Designing a minibinder for a GIY-YIG nuclease family protein

Target, a GIY-YIG nuclease family protein: MEFTLYILECADGSFYIGHTDDLDKRMEQHDQGKGCVYTSTRRPLKLIHTQGFETRYEALTMERKLKGWSRAKKLAYMAGNWDALGALAKGKHQHQR

Starting binder: SLFERYGLSEDPEELRAQAREFYEEHGIDAPEEMTDRAVILAAMTQAYEKKGSLEAAEEIGRALATSPEQREIVRMFLEGLRAYIASQQQ

All structures and binding outcomes described here come from computation, not from measurement.

1. What does A42E+F77I do to the starting binder? Ala42, in helix 3, only grazes the target's Arg42, while Phe77, in helix 5, rests against the target's Thr41. Prediction: Affinity is predicted to be lower, and the starting design is kept. The mutant cannot be placed reliably on the target, so its contacts are unknown. Isoleucine may cover Thr41 less well than an aromatic ring does, but either mutation could be responsible.

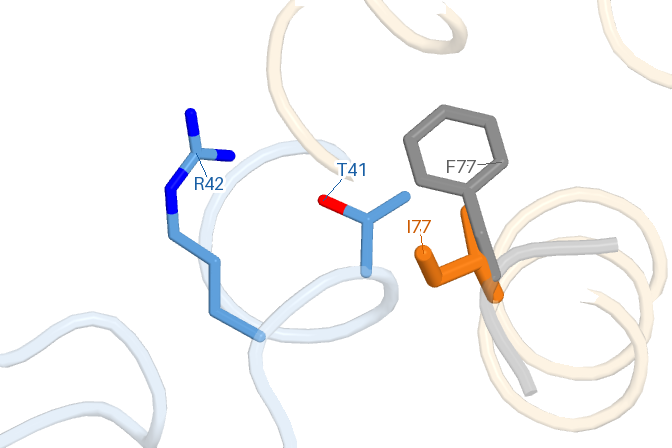
F77I beside target Thr41 and Arg42, with the old side chain in gray, the new one in orange and the target's residues in blue. Here and below, any dashes link polar atoms that lie close in one sampled model; the text follows the consensus of the predictions, so the two can differ.

2. How does E32D+G80D fare? Glu32, in a binder loop, brushes the target's Arg71, and Gly80, in helix 5, hydrogen-bonds through its backbone to the target's Ser40. Prediction: This mutant has lower predicted affinity. No dependable bound structure emerges. Glycine lets a helix approach a surface closely, so an aspartate at position 80 may crowd the backbone bond.

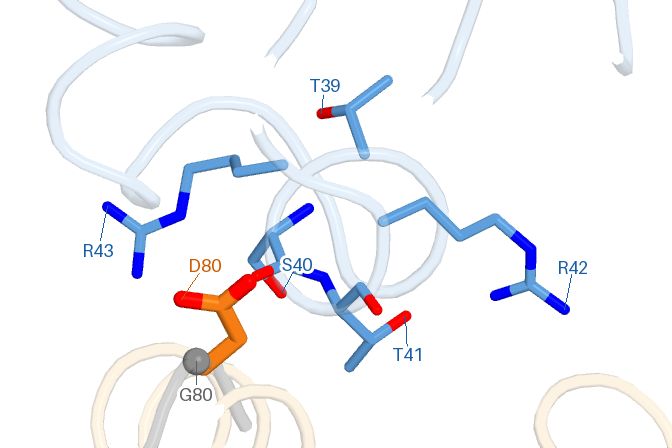
G80D laid onto the earlier design's pose, near target Ser40, Thr41 and Arg43.

3. What follows from L41Y+Y84V? Leu41, in helix 3, lies against target Asp12 and Arg42, with a backbone hydrogen bond to the latter. Tyr84, in helix 5, covers the target from Lys34 to Val37. Prediction: The predicted affinity is lower, and the binding geometry is uncertain. Valine probably cannot span the stretch that the ring covers, and tyrosine may fit poorly at position 41.

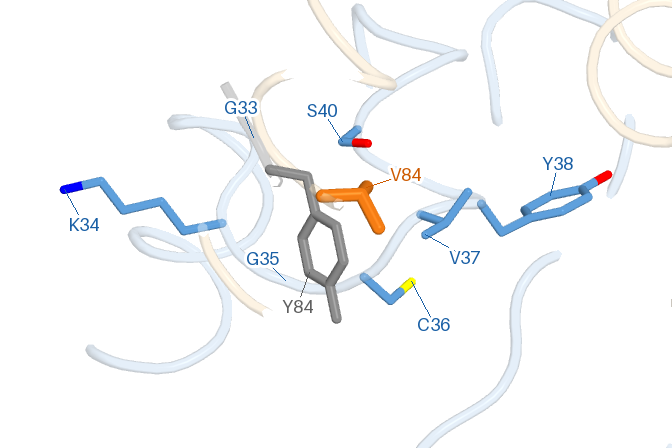
Y84V overlaid on the earlier pose, with target Lys34, Gly35, Cys36 and Val37.

4. Does A38G+A83L make a difference? Ala38, in helix 3, has no consistent contact, and Ala83, in helix 5, just reaches the target's Gly33. Prediction: Computed affinity comes out lower, with no trustworthy placement. The original contacts do not explain this, though glycine can destabilize a helix.

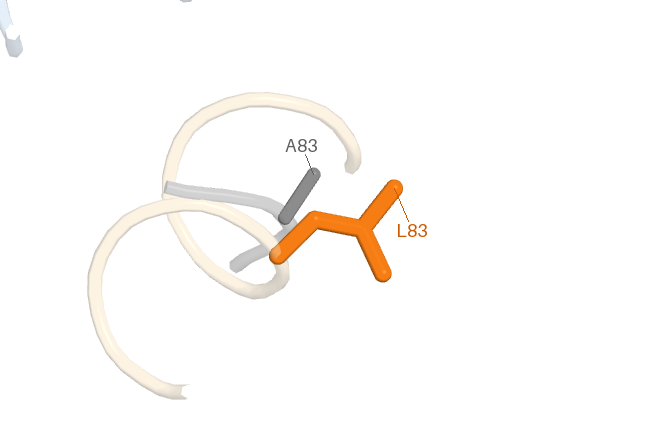
A83L on the earlier pose, with no target residue near enough to be drawn.

5. What about A30L+R37L? Ala30, in the loop, skims the target's Arg71, and Arg37, in helix 3, leans on the target's Asp12. Prediction: The pair lowers predicted affinity. The complex is too uncertain to show new contacts. Removing a positive charge beside an acidic target residue is a plausible cost.

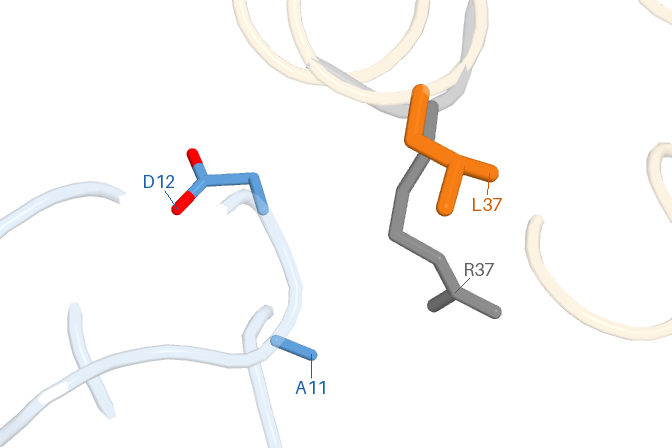
R37L placed on the earlier pose, next to target Ala11 and Asp12.

6. How does E32H+R37L compare with the best design so far? It replaces the glutamate at the edge of target Arg71 and the arginine against target Asp12. Prediction: Here too the modelled affinity is lower, and no clear binding mode appears. Suspicion falls on R37L, which is shared with mutant 5, although neither mutant tests it alone.

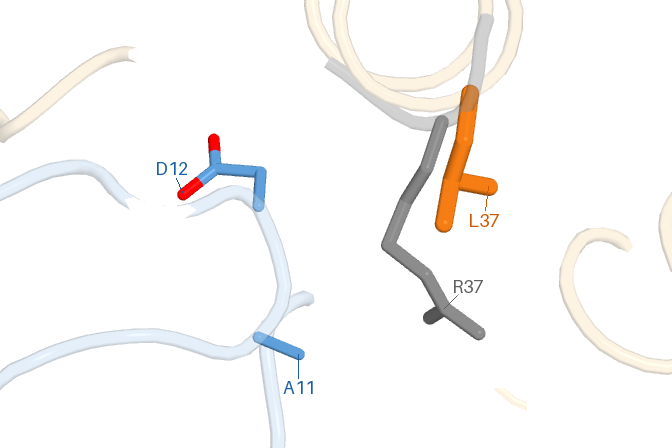
Target Ala11 and Asp12 with R37L, superimposed on the earlier pose.

7. What is the effect of F77S+L81N? In helix 5, Phe77 and Leu81 both touch the target's Thr41, and Leu81 also meets its Val37. Prediction: Predicted affinity falls below that of the starting design. The mutant finds no well-defined position. Smaller, polar side chains are probably poor partners for the methyl groups of the target's valine and threonine.

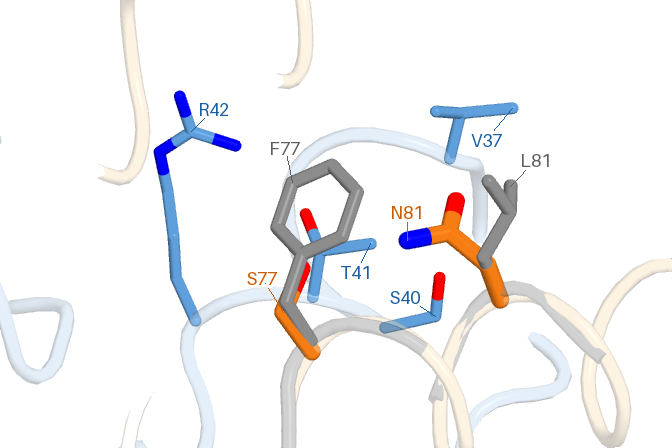
L81N and F77S on the earlier pose, facing target Val37, Ser40, Thr41 and Arg42.

8. What happens with L41S+Y84F? Leu41 contacts target Asp12 and Arg42, and Tyr84, which here loses only its hydroxyl, runs along target Lys34 to Val37. Prediction: Lower affinity is expected, and the bound arrangement is unresolved. Serine may be too short to fill position 41, or the tyrosine hydroxyl may matter; the two effects cannot be separated.

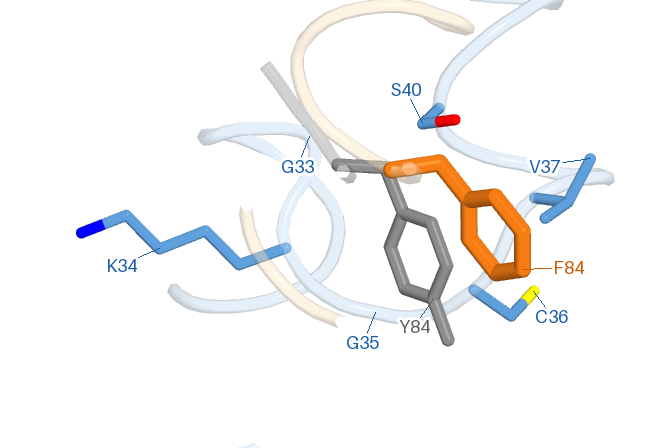
Y84F laid over the earlier pose, alongside target Lys34, Gly35, Cys36 and Val37.

9. How does the binder respond to R37W+L81F? Aromatic rings replace Arg37, against target Asp12, and Leu81, against target Val37 and Thr41. Prediction: Its computed affinity is lower, so the starting sequence remains the best design so far. There is no reliable complex to inspect. The rings may be too bulky, and tryptophan, like leucine earlier, removes the positive charge near Asp12.

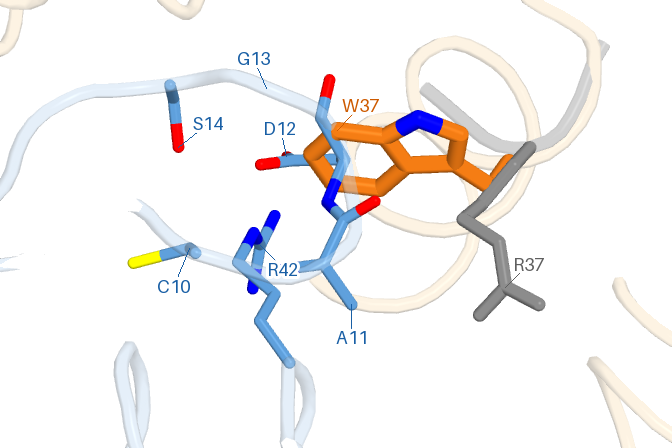
R37W on the earlier pose, among target Ala11, Asp12, Ser14 and Arg42.

10. What does P31H+L41N do? Pro31, in the loop, sits against target Asp12 and Ser14, and Leu41 against target Asp12 and Arg42. Prediction: Predicted affinity is far higher, and both mutations are carried forward. Asn41 keeps the backbone hydrogen bond to Arg42, while His31 makes no lasting contact. Other binder residues rearrange: Phe22 takes over target Tyr38 from Tyr23 and Ile28, Tyr23 moves onto target Asp12 and Ser14, and Asp29 stops packing against target Lys74. A compact amide may suit the charged surroundings of position 41, and losing proline may free the loop to make room for Tyr23. Neither mutation can be credited alone.

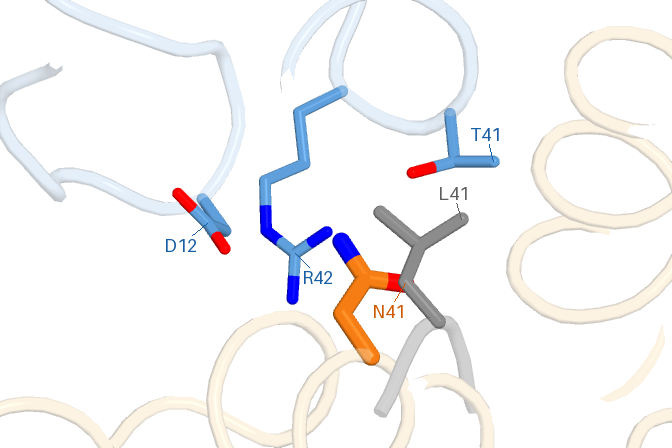
L41N with target Asp12, Thr41 and Arg42.

11. What does I28Q+E32Y do to this new design? Its loop residue Ile28 now touches target Gly13 and Ser14, and Glu32 forms a salt bridge with target Arg71. Prediction: Modelled affinity is about the same, and the mutations are not kept. Gln28 contacts Ser14 and hydrogen-bonds to Arg71. Tyr32 bonds to the target backbone at Asp12 and Gly13 and rests on Gly13 and Arg71. These gains may simply offset the loss of the salt bridge and of backbone hydrogen bonds from binder His26 and Gly27 to target Phe15 and Arg71, respectively.

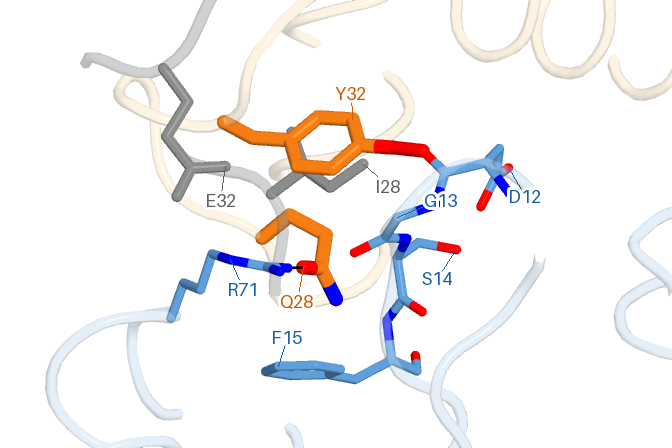
I28Q and E32Y near target Asp12, Gly13, Ser14 and Arg71.

12. How does N41Q+L81F turn out? Asn41 bonds through its backbone to target Arg42, and Leu81 lies on target Val37 and Thr41. Prediction: The mutant is predicted to have far lower affinity, and it cannot be positioned with confidence. Both side chains grow, so either may overfill its site. L81F also appears in mutant 9, so the blame cannot simply go to glutamine.

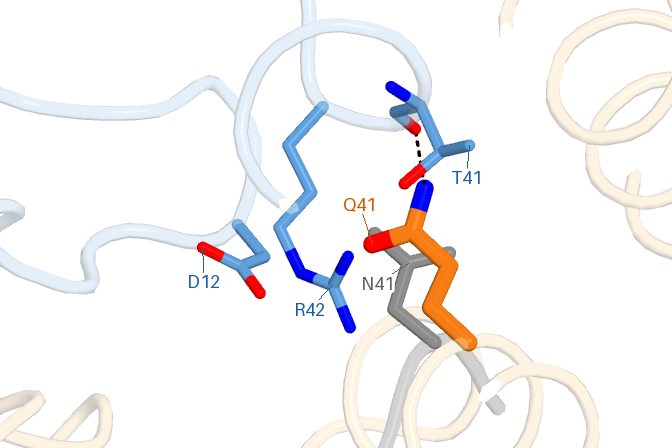
N41Q beside target Asp12, Thr41 and Arg42.

13. What comes of F3L+I28A? Phe3, in helix 1, has no regular contact with the target, and Ile28 lies against target Gly13 and Ser14. Prediction: Affinity is computed to be higher, making this the best design so far. Leu3 likewise makes no regular contact, but Ala28 forms a backbone-to-backbone hydrogen bond with target Phe15, replacing the one from binder His26. Binder Asn41 settles against target Asp12 and Arg42, while His26 leaves target Tyr38 and binder Gly27 loses its bond to target Arg71. The smaller alanine may let the loop lie closer to the target strand, though F3L could contribute through the fold.

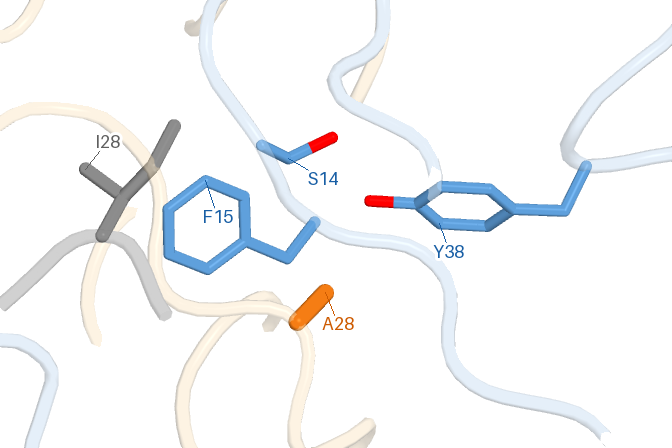
I28A with target Ser14, Phe15 and Tyr38, the old binder laid onto the new pose.

14. Does A30N+E79Y shift the result? Ala30 rests on target Ser14, and Glu79, in helix 5, only brushes target Arg43. Prediction: Predicted affinity is essentially unchanged, and mutant 13 is retained. Asn30 touches target Ser14 and Phe15 and hydrogen-bonds to target Arg71 and the Gly13 backbone. Binder His31 also reaches Ser14, while Tyr79 stays peripheral. The new bonds may only repay the cost of stripping water from polar groups.

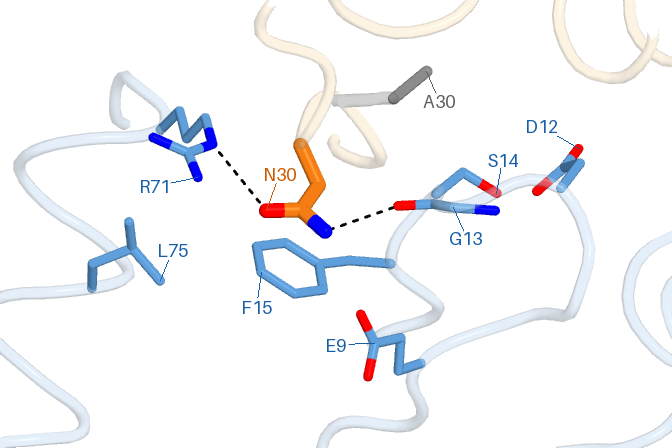
A30N among target Gly13, Ser14, Phe15 and Arg71.

15. What about A42W+A83D? Both alanines make only glancing contact, Ala42 with target Arg42 and Ala83 with target Gly33 and Arg43. Prediction: Far lower affinity is predicted. Asp83 gains a salt bridge to Arg43, and binder Gly27 a backbone bond to target Lys74, but Trp42 still hardly meets Arg42. Meanwhile, binder Phe22, Ala28 and Asn41 lose their hold on target Tyr38, Phe15 and Asp12, respectively. The larger side chains may shift the binder, costing more than the salt bridge supplies.

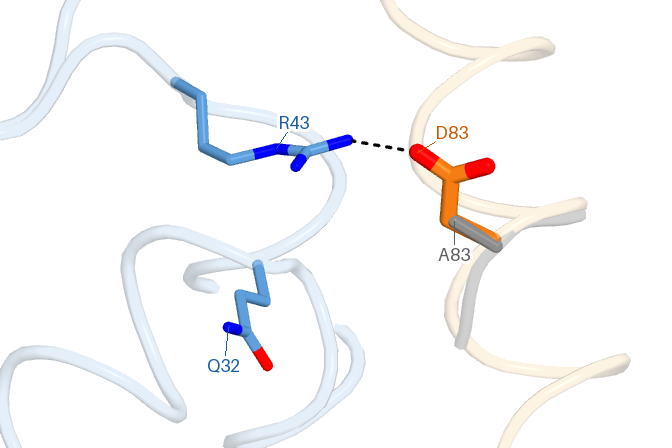
A83D with target Gln32 and Arg43.

16. How does Y23F+F77I fare? Tyr23, in helix 2, lies against target Asp12 and Ser14 and hydrogen-bonds to Asp12, while Phe77 covers target Thr41. Prediction: Modelled affinity is much lower, with no credible bound structure. Phenylalanine lacks the hydroxyl for that bond, which is a likely cost, but F77I, also present in mutant 1, may contribute.

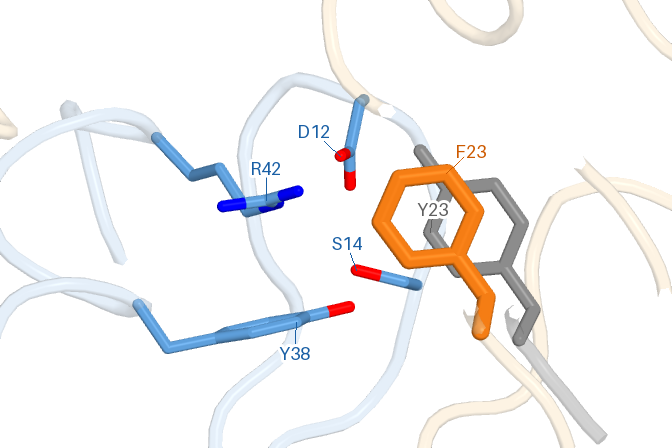
Y23F overlaid on the earlier pose, near target Asp12, Ser14, Tyr38 and Arg42.

17. What is the effect of F22Y+Y23N? In helix 2, Phe22 leans on target Tyr38, and Tyr23 engages target Asp12 and Ser14. Prediction: These mutations leave predicted affinity far lower. Tyr22 merely grazes Tyr38, and Asn23 only skims target Tyr38 and Arg42. The binder also loses the bonds from Ala28 and Arg37 to the target backbone at Phe15 and Arg43, and the packing of Asn41 on Asp12. Together with mutant 16, this suggests that position 23 needs both the reach and the hydroxyl of tyrosine, though neither mutant isolates it.

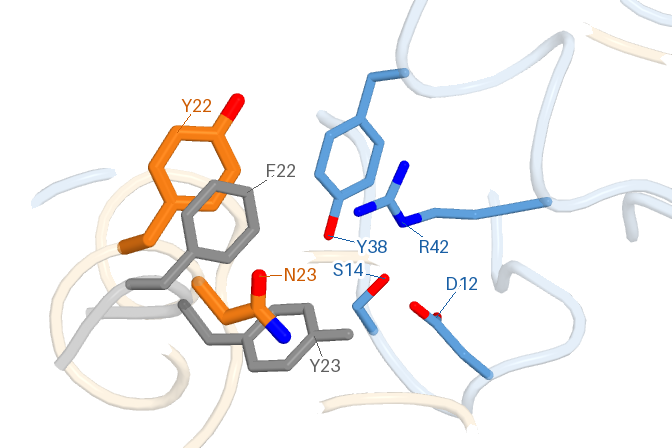
Y23N and F22Y with target Asp12, Ser14, Tyr38 and Arg42.

18. What happens with A38Y+Y48W? In helix 3, Ala38 lightly touches target Asp12, and Tyr48 sits against target Val37. Prediction: The computed affinity is much lower, and neither mutation is kept. Trp48 still contacts Val37, and Tyr38 of the binder reaches target Asp12 and Ser14. Binder Tyr23 picks up the target's Tyr38, while binder Asn41 no longer packs against Asp12. The new ring at position 38 may crowd a site that Tyr23 and Asn41 already serve.

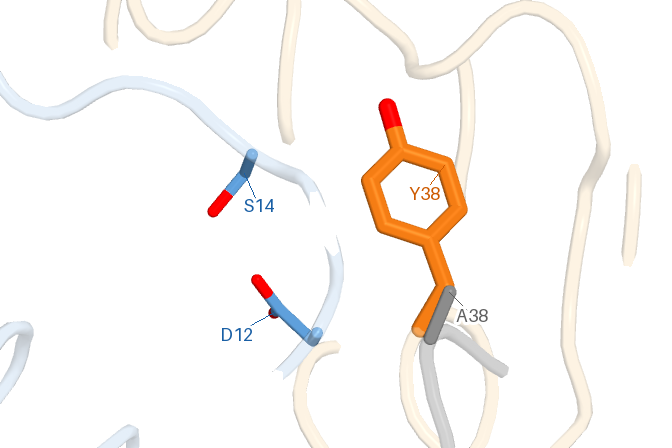
A38Y next to target Asp12 and Ser14.

The best design overall is mutant 13, which carries F3L+I28A+P31H+L41N. Its predicted affinity is far higher than that of the starting binder, and its interface is modelled with confidence.

Final binder: SLLERYGLSEDPEELRAQAREFYEEHGADAHEEMTDRAVINAAMTQAYEKKGSLEAAEEIGRALATSPEQREIVRMFLEGLRAYIASQQQ

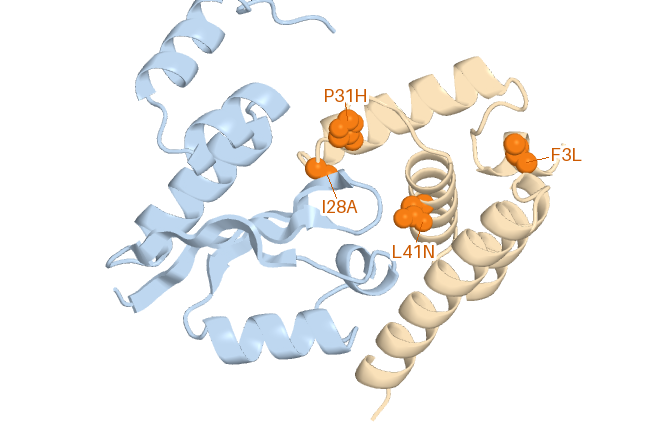
The whole final complex, with the target in pale blue, the binder in pale orange and the side chains that differ from the start as orange spheres.

What does this target want from a binder? Because the mutations come in pairs, preferences at single positions are inferences. Around target Asp12 and Arg42, the predictions favor polar side chains of the right length. Binder Tyr23 and Asn41 hydrogen-bond to Asp12, binder Thr45 bonds to Arg42, and binder Arg37 lies on target Ala11 and Asp12 while bonding to the Arg43 backbone. In the binder's loop, they favor a small residue at position 28, whose backbone pairs with target Phe15, beside an acidic Asp29 that meets target Arg71 and Lys74.

Along the target's Lys34 to Thr41 stretch, the predictions favor keeping nonpolar and aromatic cover: binder Phe22 on target Tyr38, binder Tyr48, Leu81 and Tyr84 around target Val37, and binder Phe77 on target Thr41, with binder Gly80 allowing a close approach to target Ser40. They disfavor smaller residues at binder positions 77 and 84, replacing Tyr23, Arg37 or Leu81, and adding bulk at 38, 42, 80 or 83. Extra hydrogen bonds or salt bridges do not by themselves raise predicted affinity, especially when existing contacts are lost in exchange.